# Shaping a nanobody interface against the RCK domain of YidE

The target is the C-terminal RCK domain of YidE, a putative transport protein from Escherichia coli O127:H6. Its binding site combines beta strands and adjoining loops, where hydrophobic patches lie among charged side chains.

Target sequence: QQHESTRTNGGALIRTINIRVENPNLHNLAIKDVPILNGDKVICSRLKREETLKVPSPETVIQLGDLLHLVGQPADLHNAQLVIGQ

Starting nanobody (VHH): QVQLQESGGGLVQPGGSLRLSCAASGFSIRSYDTSWVRQAPGEGREWVSYIIGGESIAYYARSVKGRFTIARDNVKNTLYLLMDSLKSDDTAVYYCARVREWDDDGEDIFHWGQGTQVTVSS

Predicted starting complex, target first:
Amino acid sequence: QQHESTRTNGGALIRTINIRVENPNLHNLAIKDVPILNGDKVICSRLKREETLKVPSPETVIQLGDLLHLVGQPADLHNAQLVIGQ
Amino acid sequence: QVQLQESGGGLVQPGGSLRLSCAASGFSIRSYDTSWVRQAPGEGREWVSYIIGGESIAYYARSVKGRFTIARDNVKNTLYLLMDSLKSDDTAVYYCARVREWDDDGEDIFHWGQGTQVTVSS
Repeated sequence: QQHESTRTNGGALIRTINIRVENPNLHNLAIKDVPILNGDKVICSRLKREETLKVPSPETVIQLGDLLHLVGQPADLHNAQLVIGQ
Repeated sequence: QVQLQESGGGLVQPGGSLRLSCAASGFSIRSYDTSWVRQAPGEGREWVSYIIGGESIAYYARSVKGRFTIARDNVKNTLYLLMDSLKSDDTAVYYCARVREWDDDGEDIFHWGQGTQVTVSS
């Protein structure tokens, strides 16, 4: 039997988005020090900086212009966009 | 073809343990982020645990932290959820998912299994 995933089947359980860090107040903060990113509701699974892609840790420092791959429920991701950027 | 097949669910008393399995085919479980989610009767779906591809880094929802463990067996190409200290609130259909590989385009394409029922009955 084929297993299939679509947006309609997955509903709004978890989504992924890429968000660029545009809020200057977050420049040089560790991920653990940004409440929306502490892993409770939103996971930062990847960070891309100047074409380098890495798996961040809670101690990883984010900078303006970083592209963050975030995983979470739509409402939590929306809140992350409001704080972090687009 | 990417396929995910969950198994290992069942009926268990509170305080009991279960191990859920998710057999993967069509891709290497080692290389992809994967996750367990659950849906209780009459509820929306809730993420449970998430493991980073290529790493041993895992995340857990607050409601299961300390009780559940996500693990990969790369030889069997299988994802596990080890559940201890089960509570009635854990009653749900559990699904495993492959999360899409990162790219700059951001399109969400998840692959899901059909689910396995866990019932915790007092």

All structures and outcomes described here are computed predictions, and none has been measured. Numbering runs sequentially along each chain, and residues belong to the binder unless marked as the target's.

Initially, framework residues V37, R45 and W47 cover target L13, I14 and I43, while CDR2 lies over target I43, S45, V55 and V71. D33 and R62 form salt bridges with target R46 and D40, respectively. Each candidate modifies the working design, the best so far, and its mutations are kept only if it comes out ahead.

## CDR3 and its neighbours across the target's strands

Candidate 1 combines R100A, W102F and F110Q in CDR3 and is predicted to be neutral. Alanine gives up a hydrogen bond to target T16, while glutamine gains one to the backbone of target I14. F102 keeps tryptophan's patch, target R46, K48, L53, L67 and H69, and adds target N18. Gains and losses may cancel.

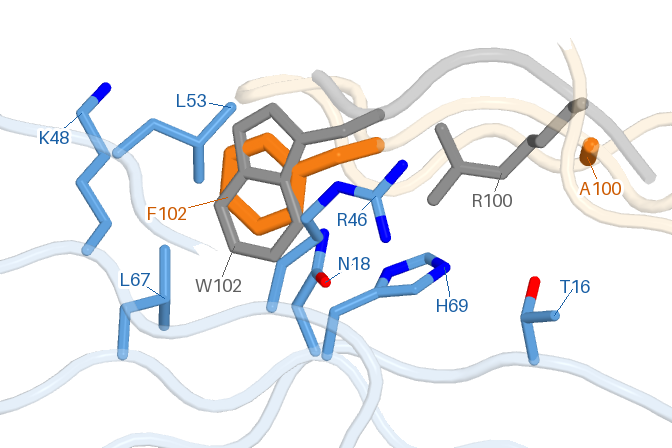
W102F and R100A near target T16, R46 and H69, with old side chains gray, new ones orange and target residues blue. These views use one predicted model apiece and draw its polar contacts as dashes; some don't hold up in repeat predictions, and the text doesn't count them.

With S35W in CDR1 and D108S in CDR3, candidate 2 comes out behind in the prediction. W35 rests against target I14, and position 108 trades contact with target R15 for a hydrogen bond to target T16. The binder shifts, pulling V37 and R45 off target L13, which may outweigh the new contacts.

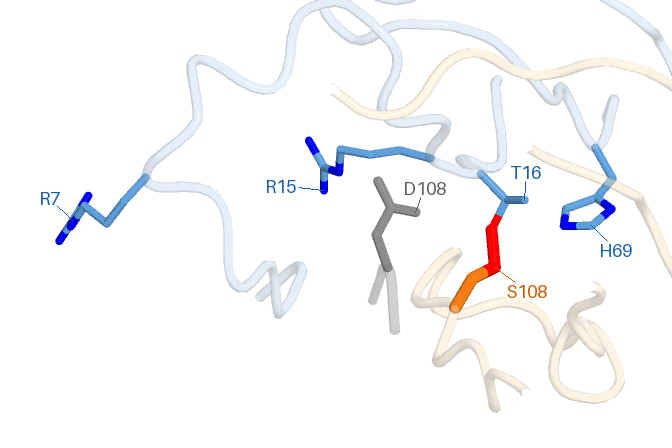
D108S beside target R7, R15, T16 and H69.

Candidate 3, carrying Y50M, G106D and F110E, is level by the score. Methionine covers target I43 and V71 as the CDR2 tyrosine does, suggesting that this hydrophobic patch accepts either. D106 meets target I17 and E110 bonds to the backbone of target I14, but W47 loses that residue.

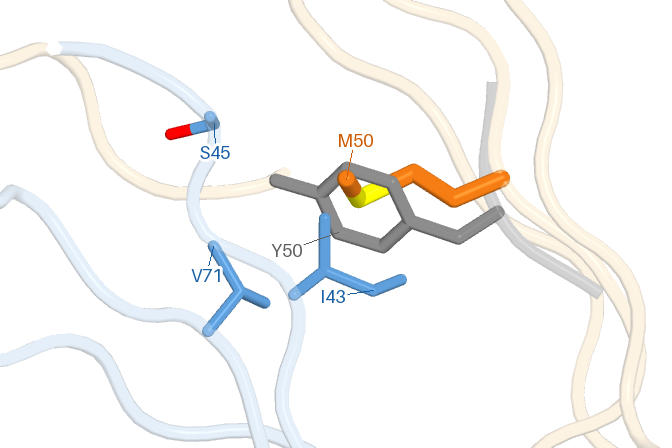
Y50M with target I43, S45 and V71.

E55Y, D108L and F110W, in candidate 4, are predicted to be deleterious. They replace acidic residues touching target V55 and R15 with more hydrophobic ones and enlarge position 110. The complex cannot be modelled reliably, so contacts offer no explanation.

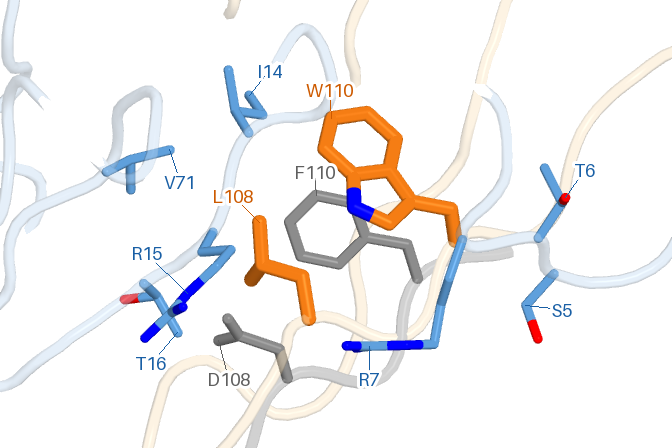
D108L and F110W with target R7, I14, R15 and T16.

Candidate 5 makes R100D, W102F and D108G and is inferior by the score. F102 holds its patch, and the G108 backbone bonds to target S5 and T16. However, D100 has no lasting partner, and the shifted binder loses framework contacts with target L13, I14 and D40, a plausible cost.

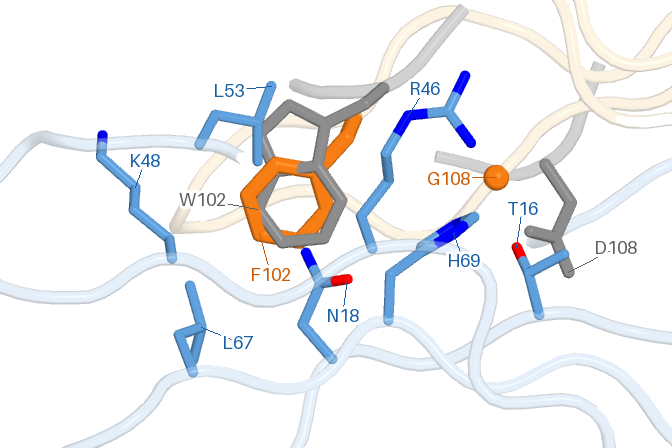
W102F and D108G near target T16, N18, R46 and H69.

Pairing E55V with W102G puts candidate 6 behind in the prediction. The new valine only grazes target V55. Glycine offers a backbone hydrogen bond to target R46 but has no side chain to cover the leucines that tryptophan shields, probably sacrificing useful hydrophobic burial.

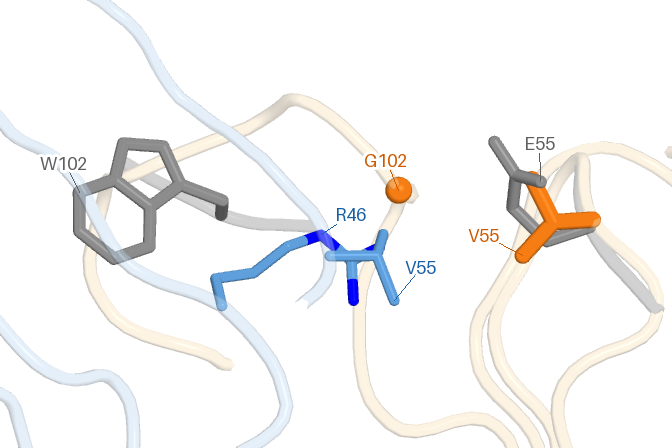
W102G and E55V near target R46 and V55, with the old binder overlaid on the new pose.

Candidate 7 introduces Y59V and R100T, a pair predicted to be deleterious. Both shorter side chains lose their partners, target I43 and T16 respectively, and the framework slips off target L13 and I14. Valine, though hydrophobic, seems to lack the reach of the CDR2 tyrosine.

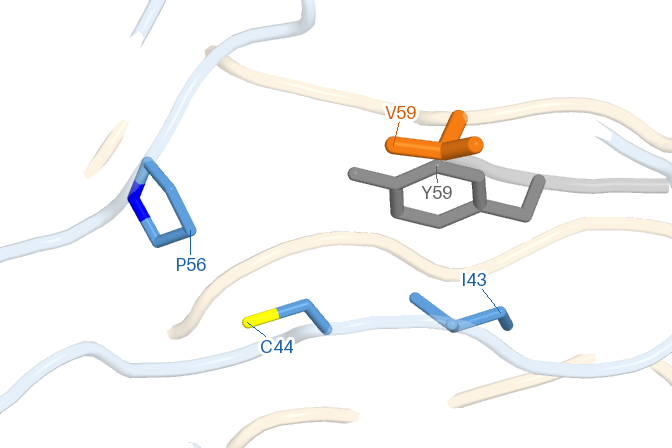
Y59V with target I43, C44 and P56.

S35L, W102Q and D105Y leave candidate 8 about even in the prediction. L35, like serine, hardly reaches target I14. Q102 hydrogen-bonds to target R46, while Y105 takes over target L53, L67 and H69. An aromatic ring from elsewhere in CDR3 may thus compensate for the missing tryptophan.

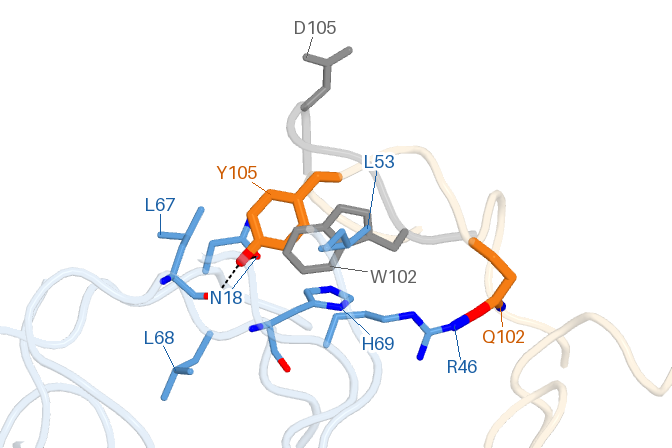
W102Q and D105Y near target R46, L53, L67 and H69, with the old binder overlaid on the new pose.

## The flanks of CDR3 and the loop around target L13

Candidate 9 carries W102F and F110Q and comes out ahead in the prediction, becoming the working design. Where F110 has no stable contact, Q110 hydrogen-bonds to the backbone of target L13 and I14, a good use for an amide. In the shifted pose, F102 touches target V55 and bonds through its backbone to target R46, while R100 bonds to target H69. Candidate 1 differs only by R100A, so alanine erases the gain in this background.

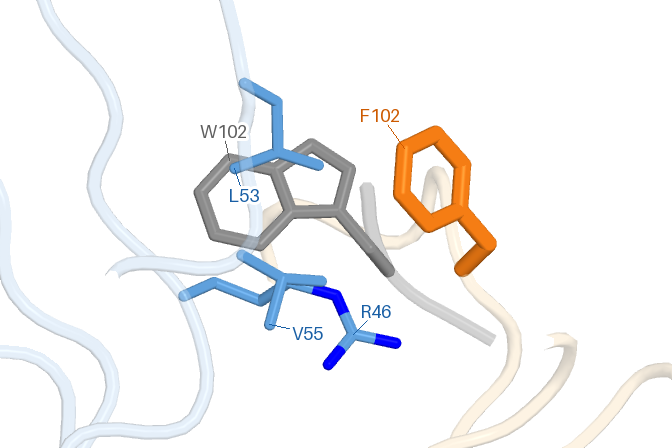
W102F near target R46, L53 and V55, with the old binder overlaid on the new pose.

V99D, R100D and Q110I make candidate 10 far inferior by the score. No dependable binding geometry emerges. Possible causes are a charge where valine meets hydrophobic target I14, and removal of the side chains that bond to target H69 and the loop backbone.

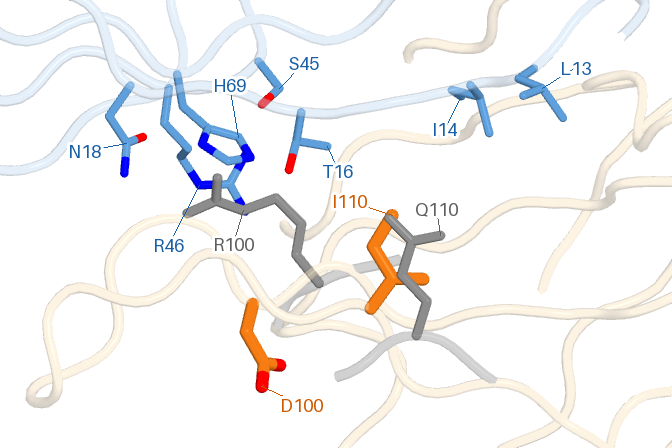
Q110I and R100D with target L13, I14, R46 and H69.

Candidate 11, with V99P and Q110F, falls behind in the prediction. Proline contacts target I14 more lightly than valine does. The restored phenylalanine lies against target I14, R15 and T16, but its ring cannot replace glutamine's hydrogen bonds, which may explain the decline.

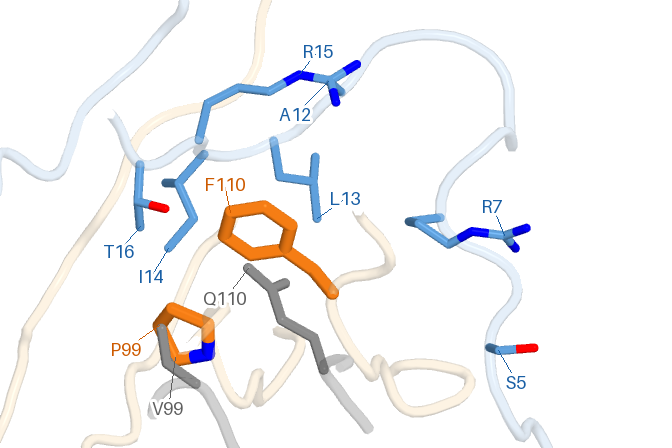
Q110F and V99P beside target L13, I14, R15 and T16.

In candidate 12, R100G, F102M and Q110R are predicted to be deleterious. M102 covers target K48, L53, L67 and H69, but G100 loses the bond to target H69. R110 moves to target Q2, and V37 releases target L13 and I14. Polarity alone at 110 may be insufficient to hold this loop.

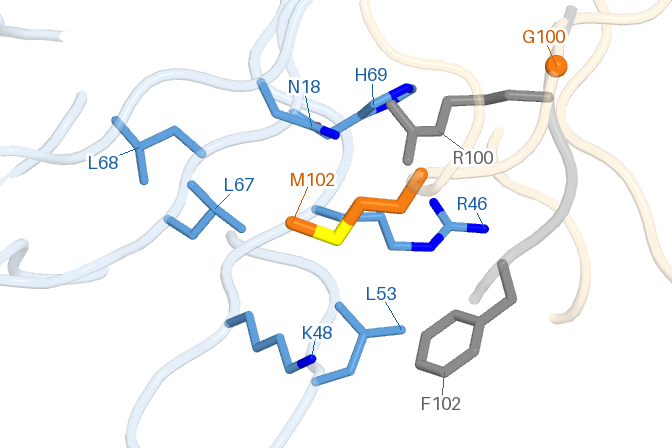
F102M and R100G near target K48, L53, L67 and H69, with the old binder overlaid on the new pose.

Candidate 13 combines R100T and Q110I and comes out far behind in the prediction. Threonine merely brushes target H69, and isoleucine touches target I14 and R15 without glutamine's hydrogen bonds. These losses, along with the salt bridge from K65 to target D40, may all contribute.

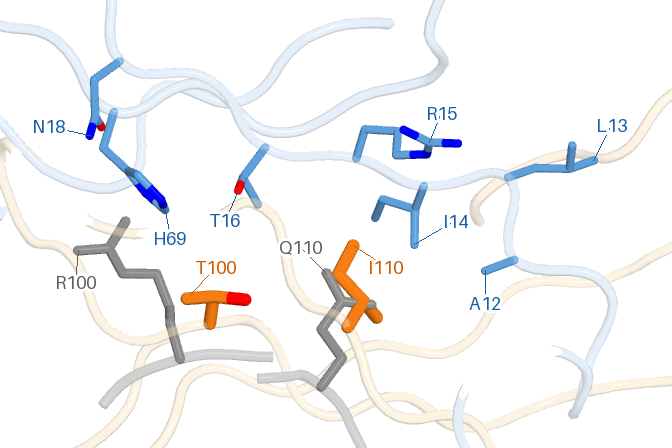
Q110I and R100T near target I14, R15 and H69.

## The CDR edges and the surface around target H69

A58T and E101G, in candidate 14, are predicted to be neutral. Position 58 stays clear of the target, and position 101 exchanges a faint contact with target R46 for one with target H69. R100 gains bonds to target T16, perhaps offsetting lost framework contacts.

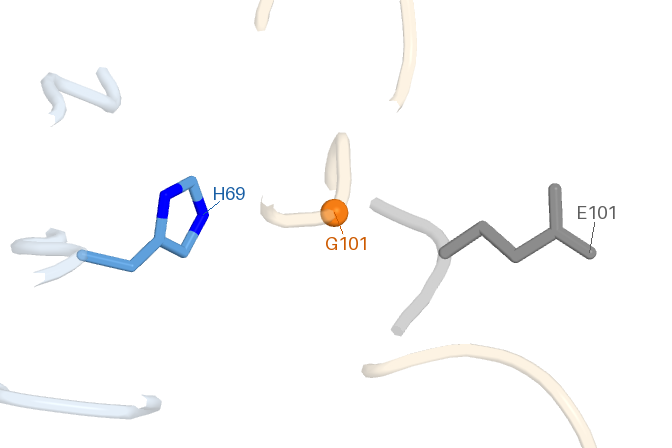
E101G beside target H69, with the old binder overlaid on the new pose.

Candidate 15 brings S28T, I57T and V99P and is superior by the score, so all three join the working design. Neither threonine engages the target, and P99 only skims target I14 and T16. W47 gains a bond to the backbone of target K41, while R100 leaves both target H69 and the like-charged target R46. Proline might help shape CDR3, but it also appears in candidate 11 and cannot take sole credit.

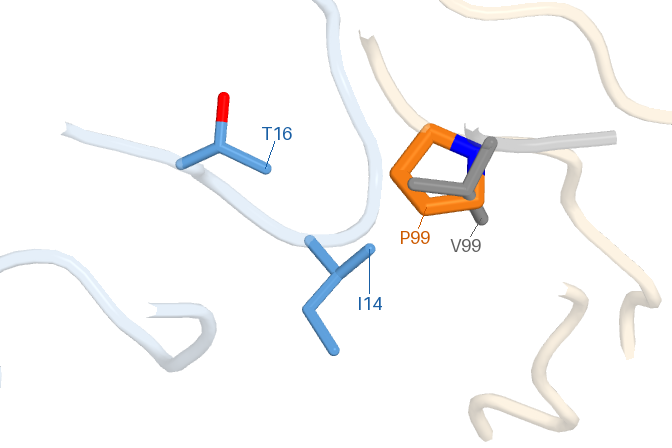
V99P with target I14 and T16.

With E101N and H111W, candidate 16 is inferior by the score. N101 remains peripheral, and tryptophan makes fuller contact with target S5. E107 gains a salt bridge to target R7, while F102 loses the backbone bond it now makes to target N18. These mixed changes do not clearly explain the result.

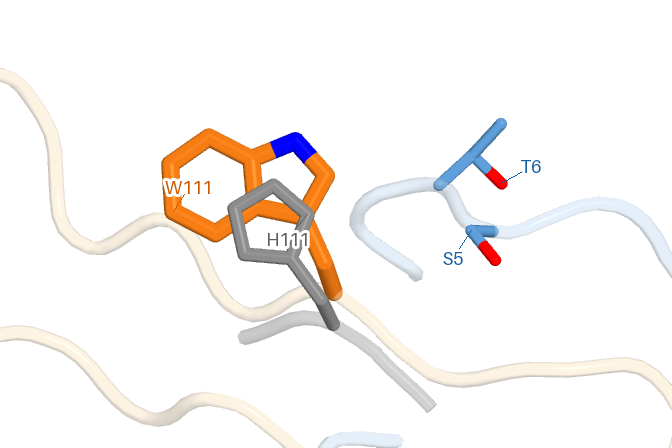
H111W beside target S5 and T6.

Candidate 17 introduces R100A, E101G and D105E, which are predicted to be beneficial and are carried forward. Arginine has only marginal contacts by this stage, whereas A100 bonds through its backbone to target H69, and P99 settles against target I14. G101 remains barely in contact, and E105 has no steady partner. Smaller residues may let the loop approach more closely. The contrast with candidate 1 suggests that R100A depends on its neighbours.

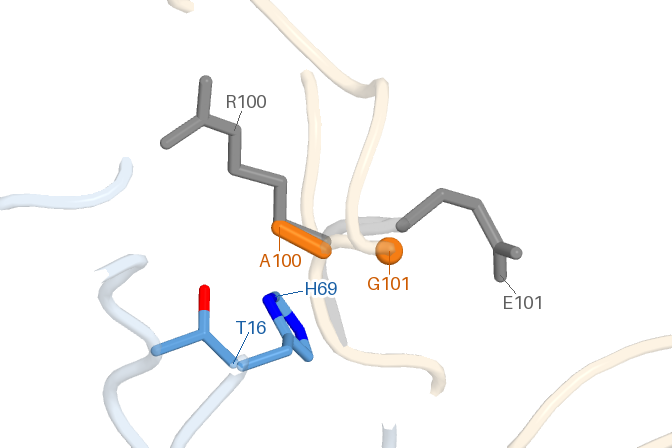
R100A and E101G near target T16 and H69.

F102M and D108G put candidate 18 far behind in the prediction. Methionine keeps much of the ring's patch but loses target L53, and position 108 exchanges a slight contact with target T6 for a backbone bond to target T16. The binder shifts, breaking bonds from R45 and W47 to the backbone of target A12 and K41. Added flexibility may be responsible.

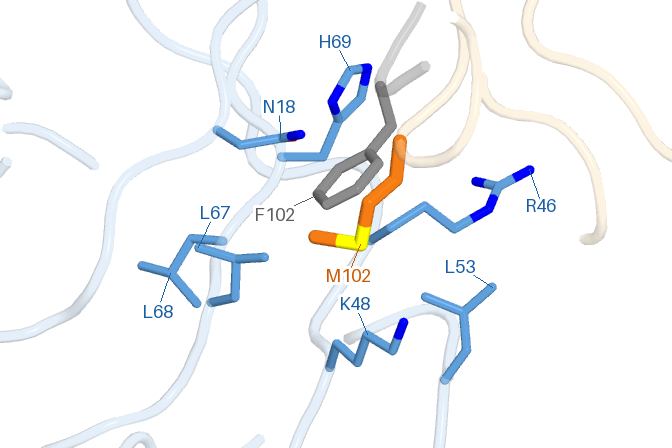
F102M among target N18, K48, L53, L67 and H69.

## The interface as a whole

The best design is candidate 17, far ahead of the start in the prediction and with a confidently modelled interface. It carries S28T, I57T, V99P, R100A, E101G, W102F, D105E and F110Q.

Final sequence: QVQLQESGGGLVQPGGSLRLSCAASGFTIRSYDTSWVRQAPGEGREWVSYIIGGESTAYYARSVKGRFTIARDNVKNTLYLLMDSLKSDDTAVYYCARPAGFDDEGEDIQHWGQGTQVTVSS

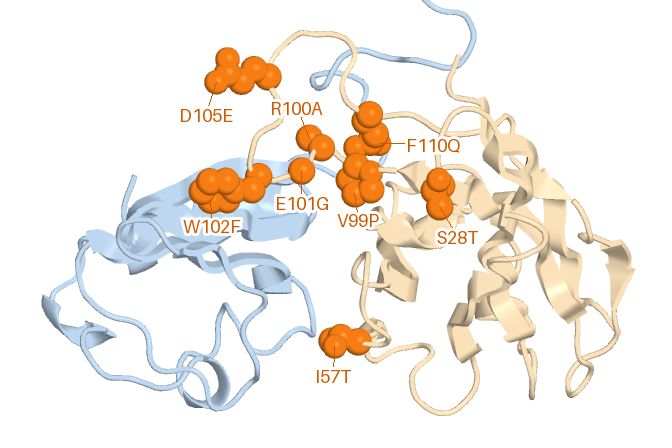
The final complex, with the target pale blue, the binder pale orange and mutated side chains as orange spheres.

The predictions favor an aromatic ring over target L53, L67 and H69, supplied here by F102, and glutamine at 110 to bond with the backbone of target L13 and I14. The compact P99, A100 and G101 stretch suits this background, though its members' separate contributions are unresolved.

They also favor broad hydrophobic cover: V37, Y95 and W112 on target L13, and W47, Y50 and Y59 on target I43. R45 and W47 add bonds to the target backbone, while acidic D33 and basic R62 complement target R46 and D40.

The changes to avoid are replacing Q110 or D108, putting aspartate or threonine at 100, and removing the ring at 102 without supplying another. Every candidate with one of these comes out behind, although always alongside other mutations. New contacts seldom help in the predictions when the framework slides off target L13 and I14.